The binder covers a mostly helical face of a TetR family transcriptional regulator from Alphaproteobacteria, where exposed hydrophobic side chains lie between several arginines. The binder is a 63-residue minibinder made of two helices.

Target sequence: MPRPRAFDEESVLDNAMNIFWSKGFEATSIQDLVDETGLNRASMYASFGDKKALFLRVLDHYSQKISAQRFADLRNIEDGRAAIEKTFRDTAKTGCAEGRHKGCLMVNSGMELAPHDPETAAIAHQAFRRAEDTFAAALKHAMDQGTISKTKNVRALARFLTGSFQGVQLMSRRGADQETLQDYTDTILAALD

Starting binder: SEKEEEIERTAEMMSNLFSEAFANFGKSGDYSPKARDKLYDRLERVMLKLLKEFNELLKEADS

Folding the sequences together gives this model.
Amino acid sequence: MPRPRAFDEESVLDNAMNIFWSKGFEATSIQDLVDETGLNRASMYASFGDKKALFLRVLDHYSQKISAQRFADLRNIEDGRAAIEKTFRDTAKTGCAEGRHKGCLMVNSGMELAPHDPETAAIAHQAFRRAEDTFAAALKHAMDQGTISKTKNVRALARFLTGSFQGVQLMSRRGADQETLQDYTDTILAALD
Amino acid sequence: SEKEEEIERTAEMMSNLFSEAFANFGKSGDYSPKARDKLYDRLERVMLKLLKEFNELLKEADS
């Protein structure tokens, strides 16, 4: 049986994620991380490495956790087409509130660190590929169910949906109103017809 | 076919939009809030253009 850890790694990553999301990489001190995670300095270095190594772990954790939250319906709803539609409509409905006071950690980190950090760029690229795979699986499921035509190109549609999803989030963060976001969503989802 | 190739290319441009924007912004040397806002404005315009093009290509393929 696996031994229990001295601390809950997922909880530590969640707490570090919140402070990095709030303050950004450069402005977050080691003391901020100690205060927020409850993990002392020595334990943090032993388990995660330096601030940069911890931050990269946090970015990967963010991409997986946010994918799980944002795309949960794609995995859980039996009707593959309805799952895709709900994912987009929910994001258009609630995206303004989520993005307004924190922004997107992945985008913010790419902007802050990309000139100096190919590792951050690679993590962002991987996150977009995971989203594409998740959409592709839901599309294949919908095609097997007969709600999306089997003659459509799954790969092209998955790429289109992935880019469009990021576009809805961008427009939401830039202040597009609810009606505008729903109009974008309708246009995007017409590709499934 | 040529239409299917266009559909795939347009979809790839959509999928890569943010990754390419990050790489280009990283090379620019100007990370000011103004430069970031200009990047977001460009991303929005390009995304809307690609959205329109993709849907038009799909409608033509359905004929």
């Amino acid at each position: 049986m696996p031994r229990p850890r001295a601390f809950d790694e997922e909880s530590v990553l969640d707490n570090a994620m919140n402070i990095f999301w709030s303050k950004g990489f450069e402005a977050t001190s080691i003391q901020d991380l100690v205060d927020e995670t409850g993990l002392n300095r020595a334990s943090m270095y032993a388990s995660f490495g330096d601030k940069k190594a911890l931050f990269l772990r946090v970015l990967d954790h963010y991409s997986q956790k946010i994918s799980a939250q944002r795309f949960a319906d794609l995995r859980n709803i039996e009707d593959g087409r309805a799952a895709i539609e709900k994912t987009f409509r929910d994001t258009a409905k609630t995206g303004c509130a989520e993005g307004r006071h924190k922004g997107c950690l992945m985008v913010n980190s790419g902007m802050e660190l990309a000139p100096h950090d190919p590792e951050t760029a690679a993590i962002a690229h991987q996150a977009f590929r995971r989203a594409e795979d998740t959409f592709a699986a839901a599309l294949k499921h919908a095609m097997d169910q007969g709600t999306i035509s089997k003659t459509k190109n799954v790969r092209a549609l998955a790429r289109f949906l992935t880019g469009s999803f990021q576009g809805v989030q961008l427009m939401s963060r830039r202040g597009a109103d609810q009606e505008t976001l729903q109009d974008y969503t309708d246009t995007i989802l017409a590709a499934l017809d | 076919s040529e239409k299917e190739e266009e559909i795939e290319r347009t979809a790839e441009m959509m999928s890569n939009l943010f990754s390419e924007a990050f790489a280009n912004f990283g090379k620019s040397g100007d990370y000011s809030p103004k430069a970031r806002d200009k990047l977001y404005d460009r991303l929005e315009r390009v995304m809307l253009k690609l959205l329109k093009e993709f849907n038009e290509l799909l409608k033509e393929a359905d004929s």

All structures and outcomes here come from computation, and none has been measured. Each variant is made from, and compared with, the best design so far, called the template. Residues numbered above 100 are the target's, and the rest are the binder's.

## Variant 1: A11G+N55I

Would A11G+N55I bind better or worse than the starting design? Worse, by prediction. In the template, Ala11 rests on Ala156 and Asn55 hydrogen-bonds to the backbone of Thr187. The variant has no reliable pose, and neither mutation can be singled out.

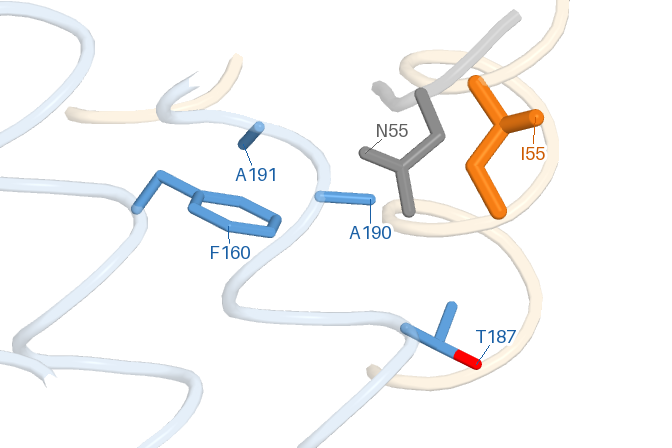
N55I, overlaid on the template's pose, lies near Phe160, Thr187 and Ala191, with the old side chain gray, the new one orange and target residues blue. In every panel, a dashed line is a polar contact in that particular model; some don't hold up in repeat predictions, and the text doesn't count them.

## Variant 2: S15A+K34E

Does S15A+K34E sacrifice binding strength? Yes, the predicted loss is large. Ser15 hydrogen-bonds to Glu132 and touches Arg159, while Lys34 has no stable target contact. The mutations remove a hydroxyl and reverse a charge, but without a trustworthy pose the cause stays open.

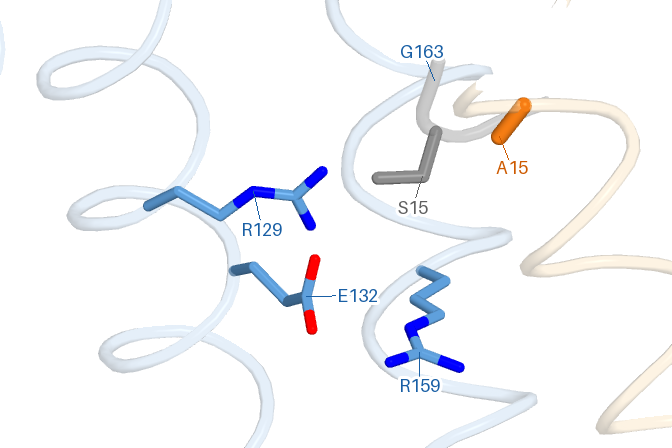
S15A is overlaid on the template's pose near Glu132 and Arg159.

## Variant 3: F18L+N24A

Is F18L+N24A beneficial, detrimental or neutral? It is predicted to be strongly detrimental. The template's Phe18 lies against Phe128, Gln166 and Leu170, and Asn24 makes no lasting contact. The variant cannot be placed confidently, so contacts do not explain the drop.

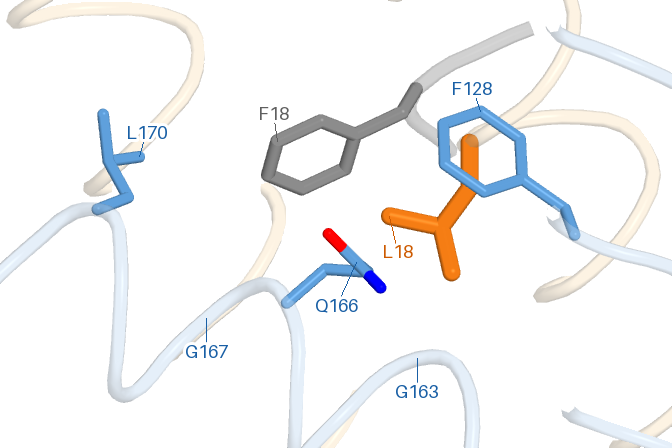
F18L is overlaid on the template's pose near Phe128, Gln166 and Leu170.

## Variant 4: N55V

Does N55V strengthen or weaken the complex? It strengthens the modelled complex and becomes the template. Valine trades the hydrogen bond to Thr187 for packing against Phe160, Thr187, Ala190 and Ala191, a largely nonpolar patch that probably suits a compact hydrophobic side chain. The binder also shifts, bringing Glu8 onto Arg155 and Ala156 and drawing Met14 off Phe160.

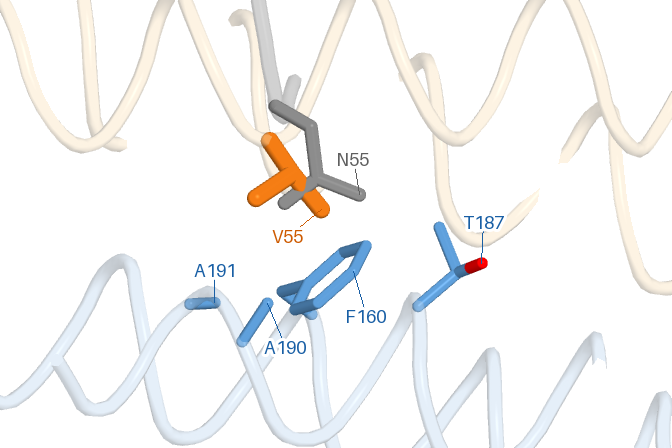
N55V is shown with Phe160, Thr187, Ala190 and Ala191.

## Variant 5: F18L+Y40E

Is a colleague right that F18L+Y40E binds more poorly? No, it is predicted to bind more strongly, and both mutations are kept. Tyr40 only leans on Arg174, whereas Glu40 forms salt bridges with Arg173 and Arg174 and touches Leu170. The pose shifts again: Phe18 lies on Ser164, Gly167, Met171 and Tyr184, but Leu18 meets Val107, Phe128 and Gln166. Charge pairing is a plausible reason, though this variant cannot separate the mutations.

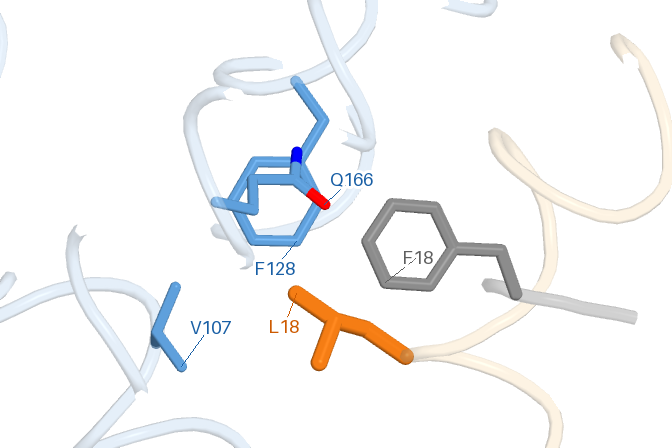
F18L is shown with Val107, Phe128 and Gln166, the old binder overlaid on the new pose.

## Variant 6: L51I

Does L51I improve or worsen binding? It improves predicted binding and is carried forward. Isoleucine keeps leucine's contacts with Phe160, Thr187 and Ile188 and adds Ser164, while Met47 reaches Gly163. The two side chains are the same size, so the earlier branch of isoleucine probably fits this site better.

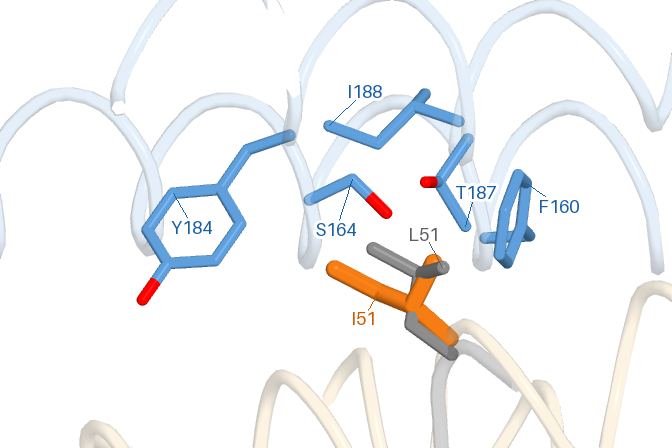
L51I is shown among Phe160, Ser164, Thr187 and Ile188.

## Variant 7: M14F+R36N

Is M14F+R36N a better or worse binder than the template? Far worse, in the model. Met14 touches Phe160 and Ser164, but Phe14 keeps only Phe160. Asn36 removes a positive charge near Arg173 yet gives up Arg36's packing on Met111. The pose shifts and Leu18 leaves Val107 and Gln166. Either mutation could be responsible.

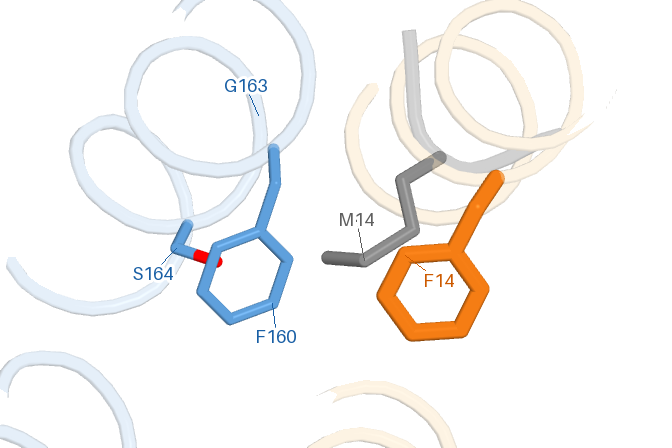
M14F is shown with Phe160, Gly163 and Ser164.

## Variant 8: S15Y

Does S15Y cost binding strength? Yes, a great deal is predicted to be lost. Ser15 sits against Arg159, and with tyrosine there no dependable pose emerges. The ring is probably too bulky for a spot so close to the target's helix.

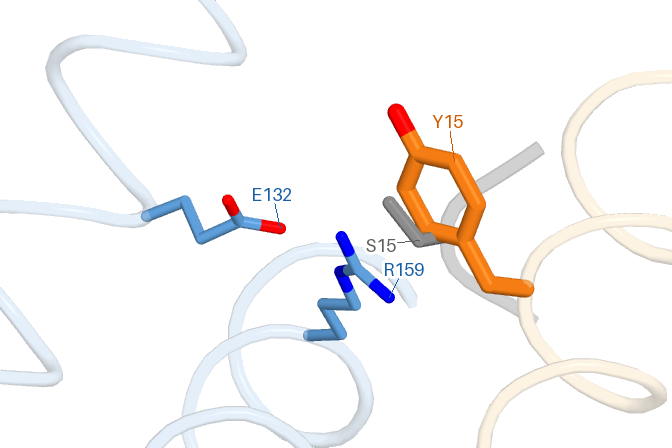
S15Y is shown with Glu132 and Arg159.

## Variant 9: F22Y+Y31N

Which label fits F22Y+Y31N: beneficial, detrimental or neutral? Beneficial, as computed, and the pair joins the template. Phe22 touches Gly110, Met111 and Ala114, while Tyr22 keeps only Met111. In the loop, Tyr31 grazes Pro115 and Asn31 has no regular contact. Elsewhere, Glu44 gains Leu170 and Arg174, and Val55 gains Ala190. The mutated residues' own contacts do not explain the improvement.

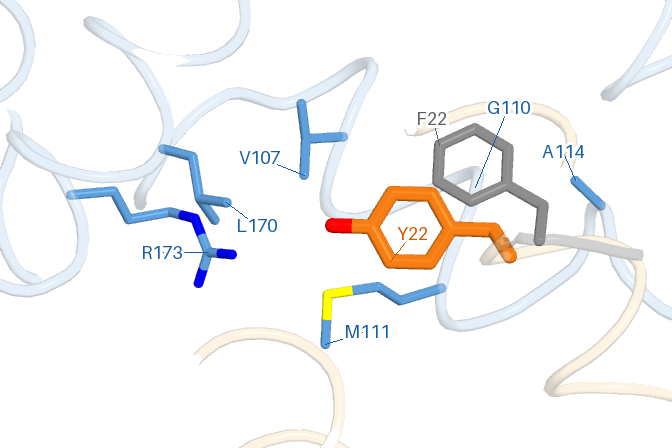
F22Y is shown near Gly110, Met111 and Ala114.

## Variant 10: G26A

Does G26A make the complex stronger or weaker? Neither, by prediction, so the template stands. Gly26 only brushes Pro115, and alanine's methyl packs against it, while Ile51 loses Ser164. A little extra packing at this edge appears to add little.

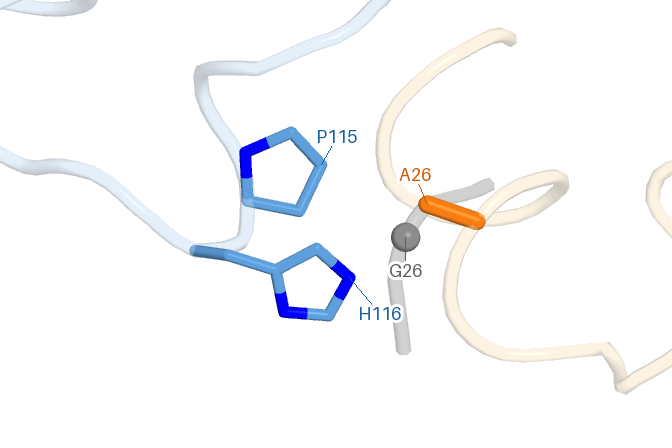
G26A is shown beside Pro115 and His116.

## Variant 11: A11Y+D41E

Is it true that A11Y+D41E binds less well? Yes, predicted binding falls sharply. Ala11 fits against Ala156 and Asp41 pairs with Arg174, but the variant finds no convincing pose. Glutamate preserves the charge, so crowding by tyrosine is the likelier cause, though it is not tested alone.

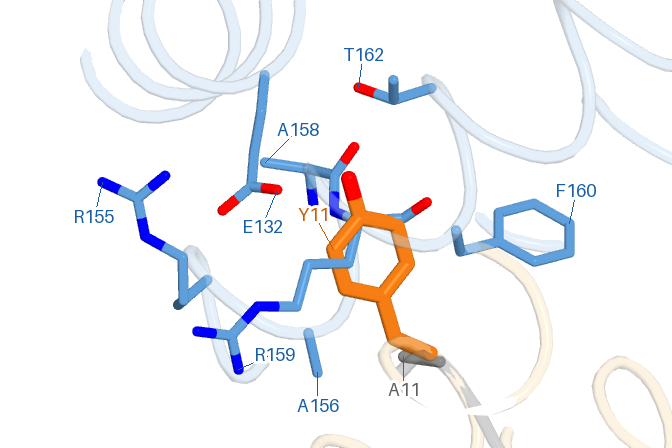
A11Y is overlaid on the template's pose near Ala156, Arg159 and Phe160.

## Variant 12: L58V

Does L58V help or harm binding? It looks neutral in the model and is not kept. Leu58 rests on Ala191, and the shorter valine touches Lys152 instead. This end of the second helix seems to accept either side chain.

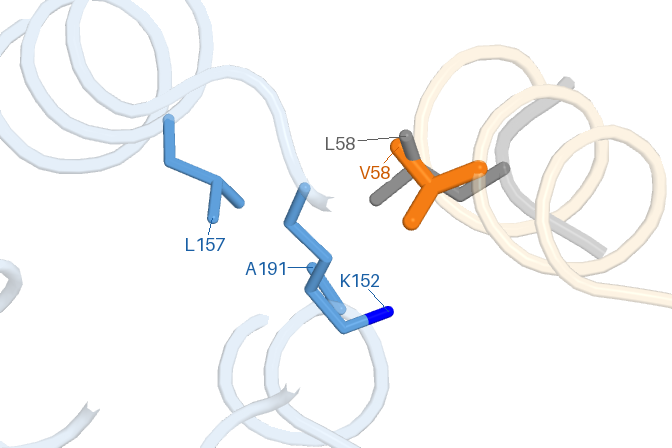
L58V is shown with Lys152, Leu157 and Ala191.

## Variant 13: Y22F+E40Y

Would Y22F+E40Y, which restores two starting residues, bind better or worse? Worse; predicted binding drops. Phe22 adds Val107, Gly110 and Ala114 to its Met111 contact. Tyr40 packs on Met111, Leu170, Arg173 and Arg174, but cannot form Glu40's salt bridges, and Ile51 loses Tyr184 and Thr187. The added packing may not repay the lost charge pairing, although position 22 could also contribute.

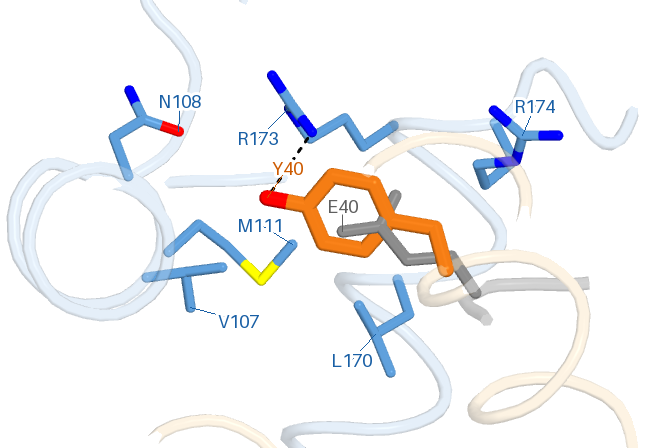
E40Y is shown with Met111, Leu170, Arg173 and Arg174.

## Variant 14: E40R

Is binding strength sacrificed by E40R? Yes, heavily, according to the prediction. Arg40 packs on Met111, but replaces the salt bridges to Arg173 and Arg174 with a like charge close to Arg173. Asp37 also loses its bridge to Arg174. This single mutation supports the inference that the arginine pair favors an acidic partner.

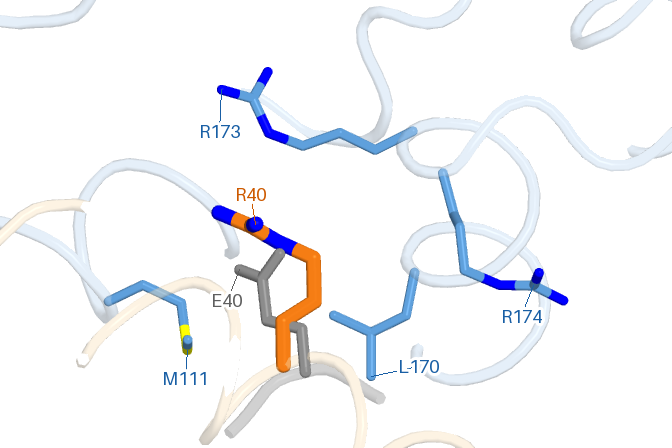
E40R is shown with Met111, Arg173 and Arg174.

## Variant 15: S15A

Is S15A alone beneficial, detrimental or neutral? Neutral, as modelled, and Ser15 stays. Alanine touches Arg159 just as serine does, so small size seems to matter more than the hydroxyl. This casts suspicion on K34E in variant 2, although that template differed and had a hydrogen bond from Ser15 to Glu132.

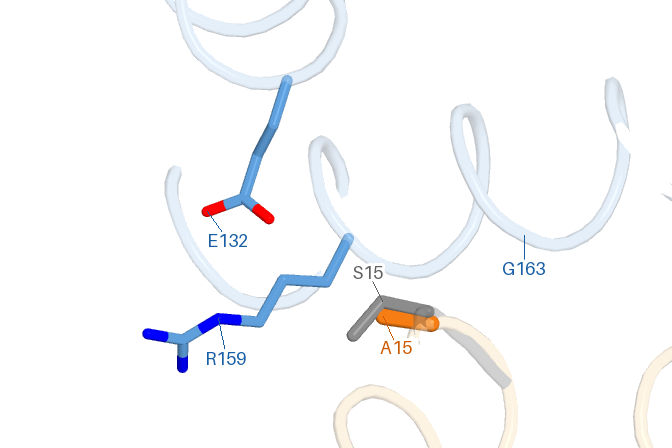
S15A is shown with Glu132, Arg159 and Gly163.

## Variant 16: I51F

Does I51F tighten or loosen the complex? It weakens the predicted complex. Phenylalanine keeps Phe160, Ser164 and Ile188 and reaches Met171, but loses Tyr184 and Thr187, while Met47 moves off Gly163. With isoleucine ahead of both leucine and phenylalanine, shape seems to count for more than hydrophobic bulk.

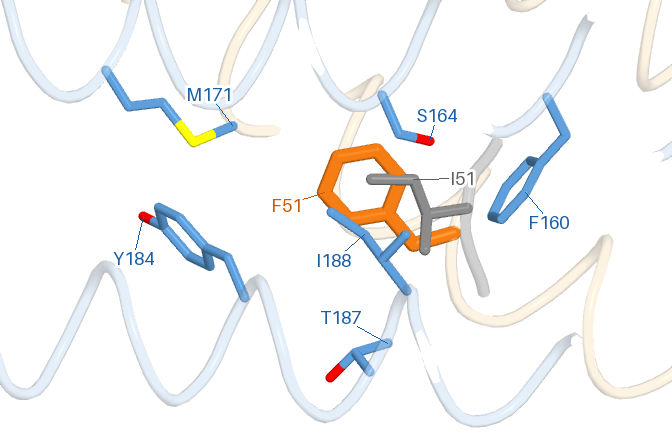
I51F is shown among Phe160, Met171, Tyr184, Thr187 and Ile188.

## Variant 17: A11G+D37S

Is a colleague right to expect poorer binding from A11G+D37S? No, predicted binding is comparable, and the template is unchanged. Ala11's packing on Ala156 gives way to faint glycine contacts with Ala156, Arg159 and Phe160. Ser37 merely skims Arg174, losing Asp37's salt bridge. Other acidic residues surround that arginine, which may make this bridge dispensable.

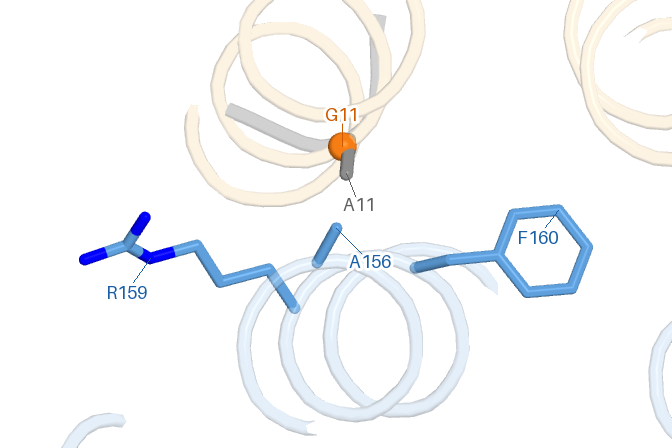
A11G is shown with Ala156, Arg159 and Phe160.

## What the target wants

The best design is variant 9, which carries F18L+F22Y+Y31N+Y40E+L51I+N55V. It has a confidently modelled interface and is predicted to bind far better than the start.

Final binder: SEKEEEIERTAEMMSNLLSEAYANFGKSGDNSPKARDKLEDRLERVMLKLIKEFVELLKEADS

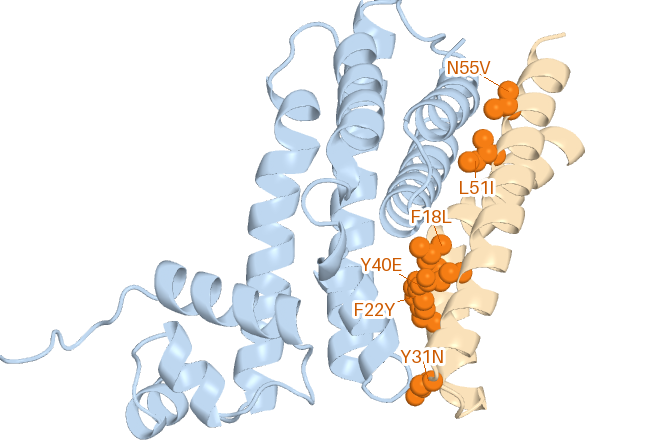
The final complex shows the target in pale blue, the binder in pale orange and the side chains changed from the start as orange spheres.

The predictions favor compact, branched hydrophobic residues on the patch running from Phe160 to Ala191: isoleucine at binder position 51 and valine at 55, with Phe54 packing alongside. At the basic patch of Arg173 and Arg174, they favor glutamate at 40, flanked by Asp41 and Glu44.

On the first helix, small residues appear to suit positions 11 and 15, facing Ala156 and Arg159. Met14 covers Phe160, Leu18 meets Gln166 and Tyr22 touches Met111, though none of these is tested alone. Positions 26, 37 and 58 tolerate the modest changes tried.

The predictions argue against arginine at 40, tyrosine at 15 and phenylalanine at 51, and less certainly against tyrosine at 11 or 40.